# Designing a minibinder for a gamma-glutamylcyclotransferase

The target is glutathione-specific gamma-glutamylcyclotransferase from Aliidongia.

Target sequence: MLWSEHASAPDALPVPEGDLWVFAYGSLMWDPGFPHEAILPAEVEGLTRAFCVRSEGHRGTVAAPGLVVGLLPGGRCRGLAIKADGRHKAATLDYLWRREMALADGYVPRRVIARLDDGRSIEALTFVADLEHAAYAGGLPVEEAARRIATATGQRGTNRDYFERTLAQLVRLGIEDLGLARLGQAIVALA

Starting binder: QDFEELIASLTDEEFEIFEERMEELAAKLGPREFMAAAYAQLIYFAVDGRDERDDDDDDPASYN

Co-folded model of the target and the binder:
């Protein structure tokens, strides 16, 4: 057997006891891909959204990598808290591991406190950028990030479509992400 | 596409929404931030228009 046995994927996730909440700040906002009972606006302190992870599969290739969103230390981040269907908790954890393990060469699972707009605070699972990983691509000049996003294409479509849908969802939710807005401005200027 | 093409593509209703949003943002943002936010609003309208060209199966959210 060429793939090696590791600790099971669910055991590696820092899952809160009880209900499974997932904090979404990127593609999970428009494509959760698991049965869920609720999707609510939420905010996490101490983390910020950026296009800071290299994509060599879904939104780019090894020869022409794209960029996808991650969470970095600092600031705060508004997104969605997604409450998984409790009857499918184990399957949802397995799905998230597989989905994020395809991207996990650049992410670390993290337990966070998400403040819901309804006033509740809940513990949620999310996936933050691994700042020490080779796929980490933070700190690029905005013009270079824009060039990559504008041109990269992967198995799930263009990097530009991924970026534009991410930004559009933020606008729809009333979330002002000025860093991504500046990146969008730079991308349009290239076209 | 540039800023003028994005503006020109708006319907009258979208343009009214855009203007109202820009007034709100101008009250709280400096000039560079305001311009970035304006582009974000225009990108939003452009994405919404592309979704009206249905039968494209590369949007996974439409299948959940």

All structures and binding outcomes here are computed, and none has been checked by experiment.

1. Do the binder changes Q1->M, A36->S and N64->D strengthen, weaken or preserve binding? Prediction: they weaken it, so the starting binder stays. In helix 3, S36 keeps alanine's packing against the target's A181 and R182 and adds a hydrogen bond to Q185. At the chain ends, M1 still grazes the target's V188 but leaves A191, and D64 begins to brush H58 and R156. These contacts offer no clear cause for the decline.

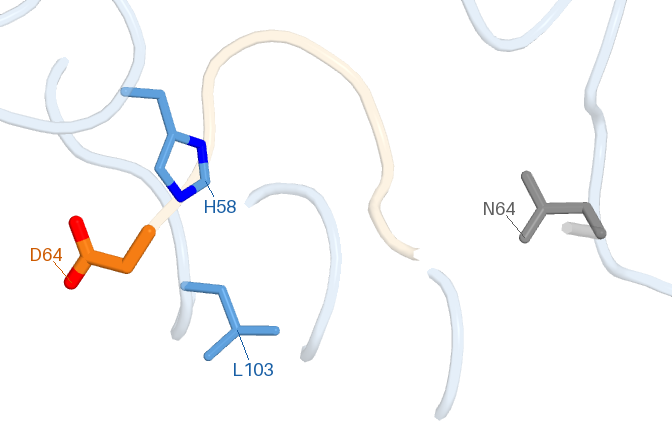
N64->D near target H58 and L103, with the old side chain gray, the new one orange and target residues blue. These views use one predicted model apiece and draw its polar contacts as dashes; the text goes by what most predictions agree on, which may be fewer bonds.

2. Does the R21->Y, Q41->V, N64->A variant weaken or strengthen the association? Prediction: it weakens it greatly. R21 in helix 2 loses its salt bridge to the target's E176, which neutral tyrosine cannot replace, and the binder's L29 comes off the target's L178. V41, like glutamine, only skims the target's V171. The previously free tail end gains contacts, with A64 packing against target Y25 and Y107 and making backbone hydrogen bonds. The losses around E176 may outweigh those gains.

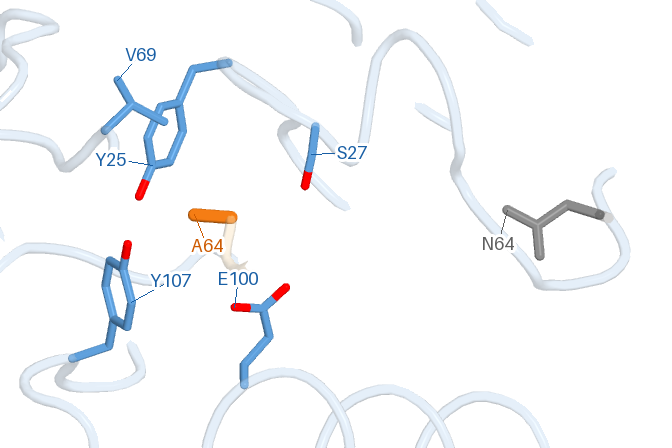
N64->A among target Y25, S27, V69, E100 and Y107.

3. Is the K28->R variant predicted to bind more strongly? Prediction: yes, it appears to, and it becomes the best design so far. Both lysine and arginine at this helix 2 position form a salt bridge with E176 in a target loop. Arginine's broad, flat charged group can offer a carboxylate several hydrogen bonds, which may make for a better version of the same pairing.

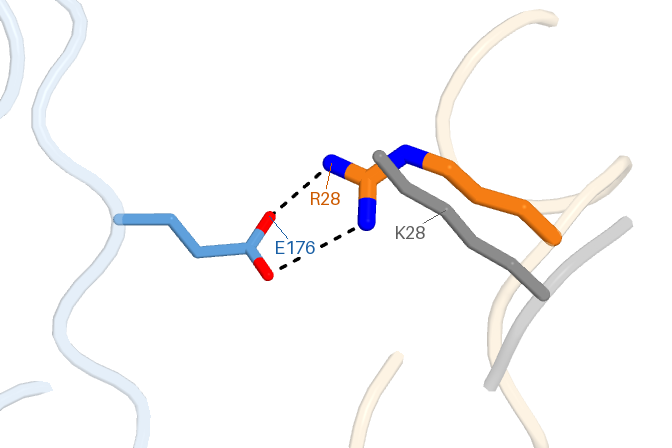
K28->R beside target E176.

4. Does the D2->T, M35->L, Y39->V variant gain or lose affinity? Prediction: neither, and design 3 stays. Near the N-terminus, T2 trades a glancing contact with the target's V188 for packing against A191. In helix 3, L35 brushes the target's Q185 as methionine did, and V39 keeps tyrosine's partners, Q185 and V188. The binder's I43 loses its packing against target L167 and V188, apparently at little net cost.

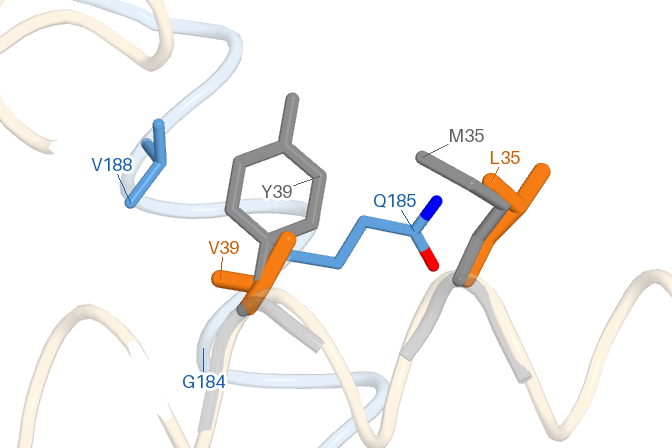
Y39->V and M35->L near target G184, Q185 and V188.

5. What do D2->T, L6->M and D48->R do to binding? Prediction: they improve it, and all three join R28 in the best design so far. The contacts do not explain why. T2 gives up a faint contact with the target's V188, M6 in helix 1 only grazes that valine where leucine packed against it, and position 48 in helix 3 has no steady partner before or after. Removing two acids and adding an arginine makes this very acidic binder less negative, which might help, but no single change can take the credit.

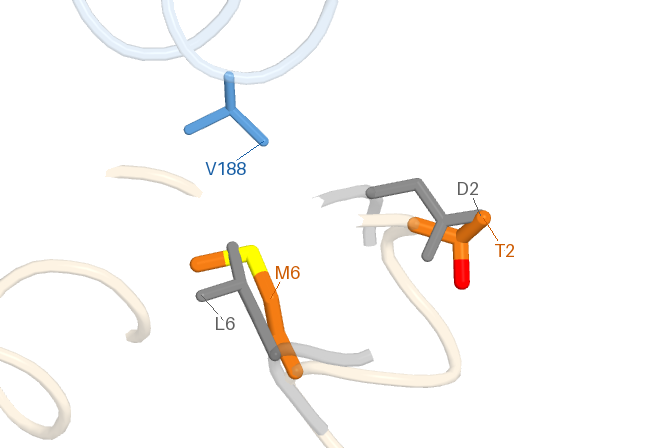
L6->M and D2->T, with target V188.

6. Is binding impaired by Y63->L? Prediction: no, it is preserved, and design 5 stays. The tail tyrosine only brushes the target's S27, whereas leucine packs against Y107. Nearby, the binder's P60 settles against target R165 and A61 makes a backbone hydrogen bond to S27, while the binder's D59 approaches the like-charged target D31. The tail seems able to rearrange without much consequence.

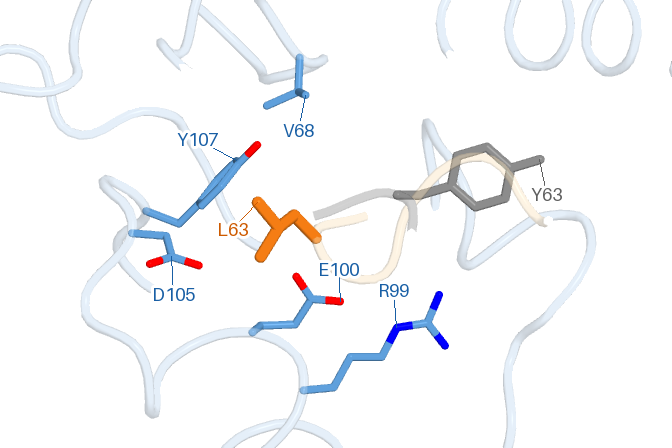
Y63->L near target R99, E100, D105 and Y107.

7. What is the best estimate for R28->E, L29->T and D59->S: stronger, weaker or unchanged binding? Prediction: much weaker. Reversing the charge at 28 removes the salt bridge to the target's E176. In the adjoining loop, the smaller, more polar T29 loses leucine's packing against target L178. S59 drops a faint tail contact with target R156, and the binder's R32 now sits near another positive charge, the target's R182. Losing the neighboring grips at 28 and 29 is the likeliest cause.

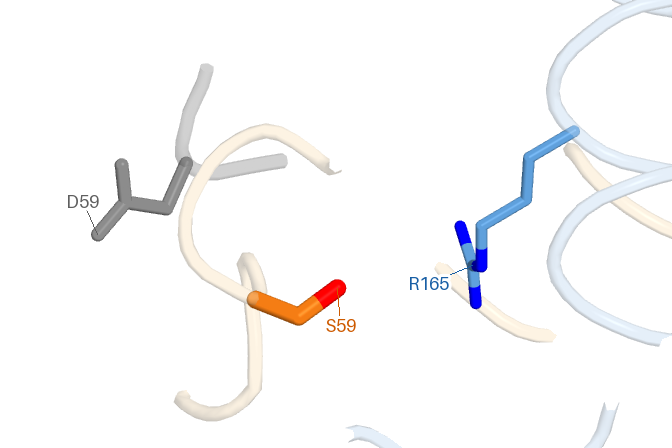
D59->S, with target R165.

8. Do L25->Y, A37->Q and Y39->V tighten or loosen the association? Prediction: they do neither, so design 5 stays. Y25 in helix 2 skims the target's E176, as leucine did. Q37 in helix 3 packs against E176, replacing alanine's light contacts with L178 and A181, while V39 stays on the target's Q185 and V188. The binder's L29, A40 and I43 lose packing against target L178, A181 and V188, respectively. Q37 may compensate, but evidently losing the L29 contact need not be costly.

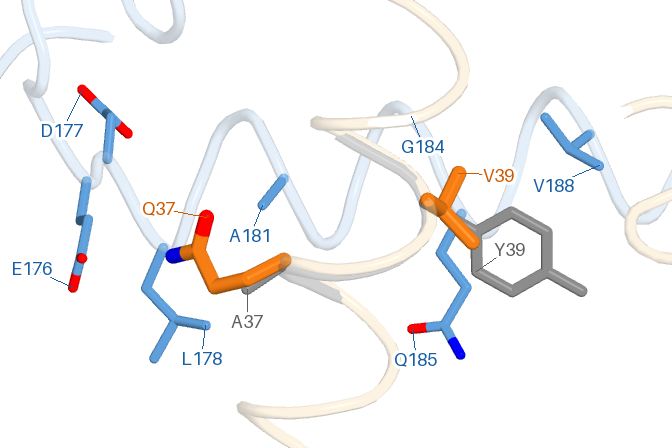
Y39->V and A37->Q along target E176, L178, A181, Q185 and V188.

9. Is the A36->N, A46->K, P60->D variant expected to bind more strongly? Prediction: no, far more weakly. N36 still packs against the target's A181 and R182, but puts a larger, polar group where a methyl sat. Further along helix 3, previously unengaged position 46 gains a salt bridge to target E164, along with a like-charged neighbor in R160. D60 in the tail merely brushes target R156, and the binder's I43 leaves V188. Crowding at 36 or repulsion at 46 could be responsible.

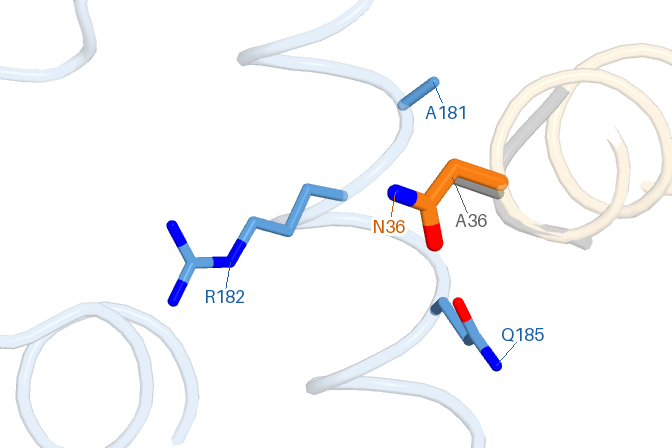
A36->N beside target A181, R182 and Q185.

10. Does affinity rise or fall with M35->L, A36->N and Y63->L? Prediction: it falls sharply. L35 loses a faint contact with the target's Q185, and N36 again sits against A181 and R182. L63 now packs against target H58 and L103 and makes a backbone hydrogen bond to S27. Since Y63->L is tolerated alone and M35->L is tolerated in design 4, suspicion falls on N36. Asparagine may fit this close helix contact poorly, though it is not tested alone.

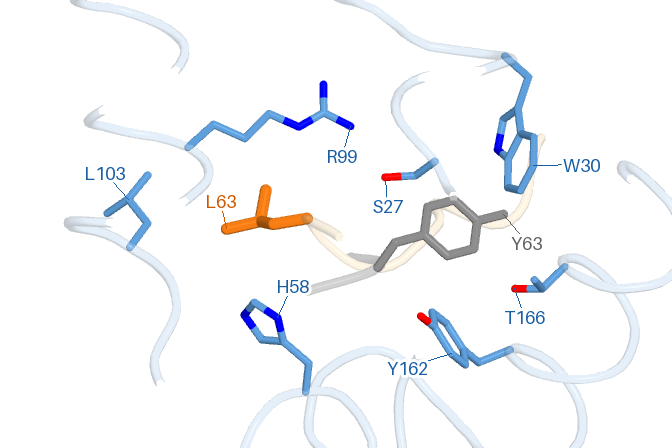
Y63->L among target S27, W30, H58 and L103.

11. What does Y39->V alone do to binding? Prediction: essentially nothing, and design 5 stays. Valine packs against the target's Q185 and V188, just as tyrosine does, so the aromatic ring seems dispensable. The binder's I43 again loses V188, as in the other designs with V39, which suggests that this particular contact is not essential.

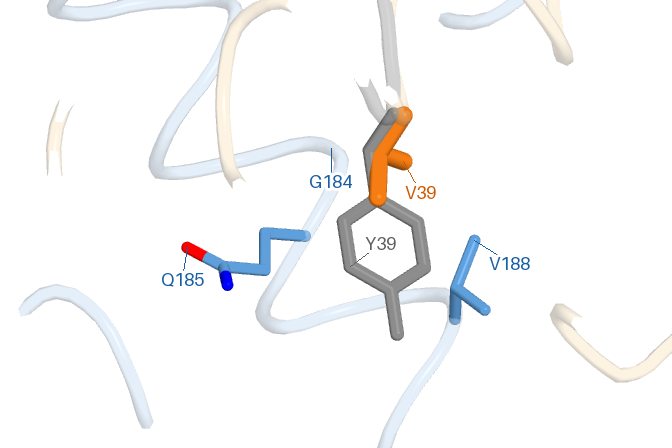
Y39->V against target G184, Q185 and V188.

12. Does S62->L impair binding? Prediction: no, it stays about the same, and the change is not kept. The tail serine lightly touches the target's R59, R156 and Y162. Leucine instead makes a backbone hydrogen bond to S27, and its greasy side chain finds no firm packing, which may be why it adds nothing.

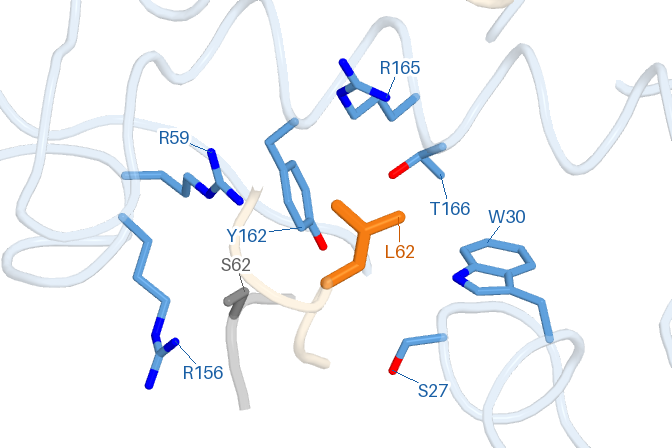
S62->L near target S27, R59, R156 and Y162.

13. Would D56->Y strengthen, weaken or preserve binding? Prediction: it preserves it, with design 5 still ahead or level. Neither residue makes steady contact with the target from this acidic stretch of the tail. An aromatic ring presumably needs a surface to rest on, and removing this one negative charge brings no evident benefit.

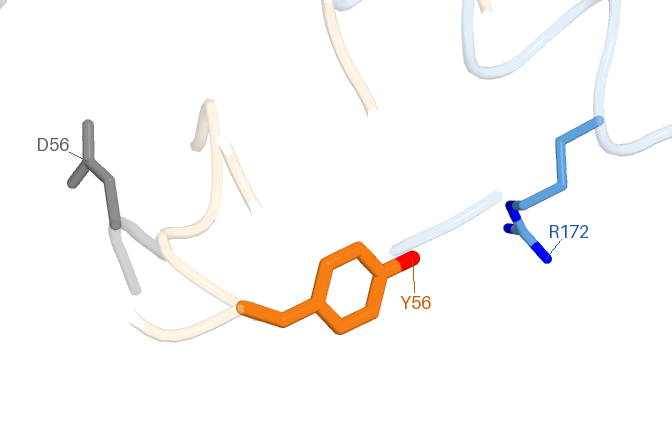
D56->Y, with target R172.

14. Do E33->K, R50->D and D58->F weaken or strengthen the association? Prediction: they weaken it severely, and the binder can no longer be placed reliably on the target. Before the changes, E33 packs against the target's L178 and forms a salt bridge with R182. At the other end of helix 3, R50 pairs with target D161 and E164, despite lying near R165. Both reversals would turn attraction into repulsion, a plausible cause that cannot be checked without a dependable structure. D58 in the tail has no steady contact to lose.

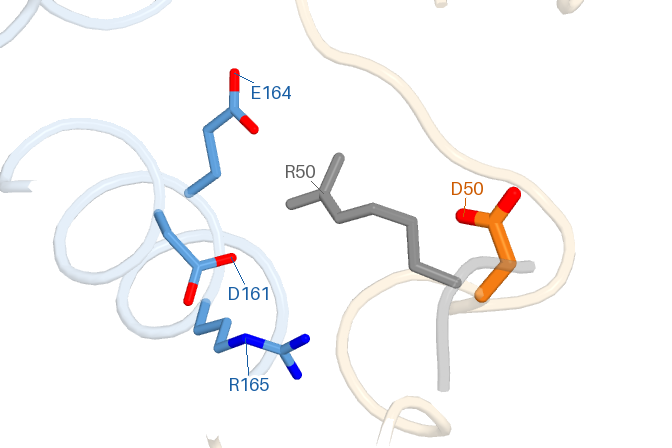
R50->D laid onto the earlier design's pose, near target D161, E164 and R165.

15. Is the M6->S variant predicted to bind more strongly? Prediction: no, it appears weaker. Methionine grazes the target's V188, serine makes no steady contact, and the binder's I43 also leaves V188. That last loss is tolerated with V39, so it is unlikely to be the whole story. A large hydrophobic residue at 6, leucine or methionine, may help cover V188 or support the binder's fold.

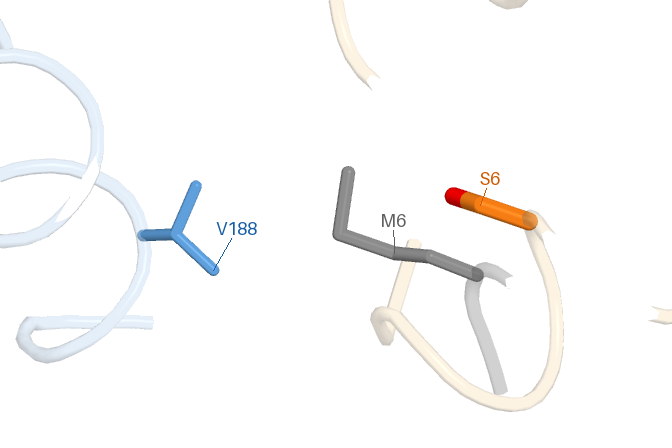
M6->S near target V188.

The best design overall is design 5, which carries D2->T, L6->M, K28->R and D48->R and is predicted, with a confidently modelled interface, to bind better than the start.

Final binder: QTFEEMIASLTDEEFEIFEERMEELAARLGPREFMAAAYAQLIYFAVRGRDERDDDDDDPASYN

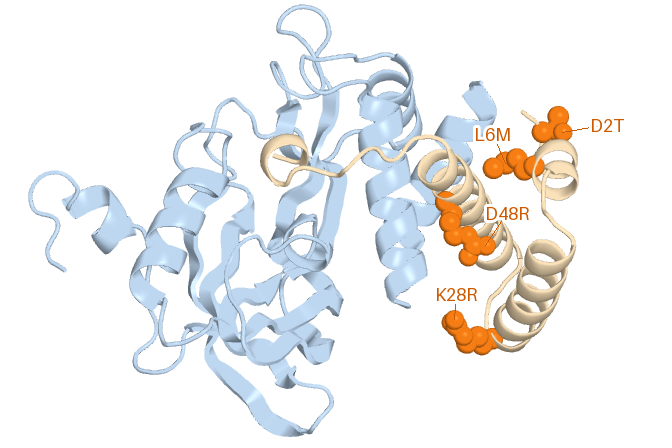
The final complex, with the target pale blue, the binder pale orange and side chains that differ from the start as orange spheres.

The predictions favor a binder that lays helix 3 along the target's helices, with a largely hydrophobic middle. Binder A40 and I43 meet target L167, Y44 covers A168, V171 and R172, and V47 rests against E164, R165 and A168. These four are never varied, so their role is inferred from structure. Alanine looks safest at 36, against target A181 and R182, since every design with serine or asparagine there fares worse. Position 39 accepts tyrosine or valine, and position 6 favors methionine over serine.

Around that core, the predictions favor matched charges: arginine at 28 for the target's E176, with L29 beside it on L178, then E33 for R182, R50 for D161 and E164, and D51 for R165. R21 also looks worth keeping. Avoid reversing these charges or crowding position 36, and expect little from extra tail contacts, which bring no predicted gain here.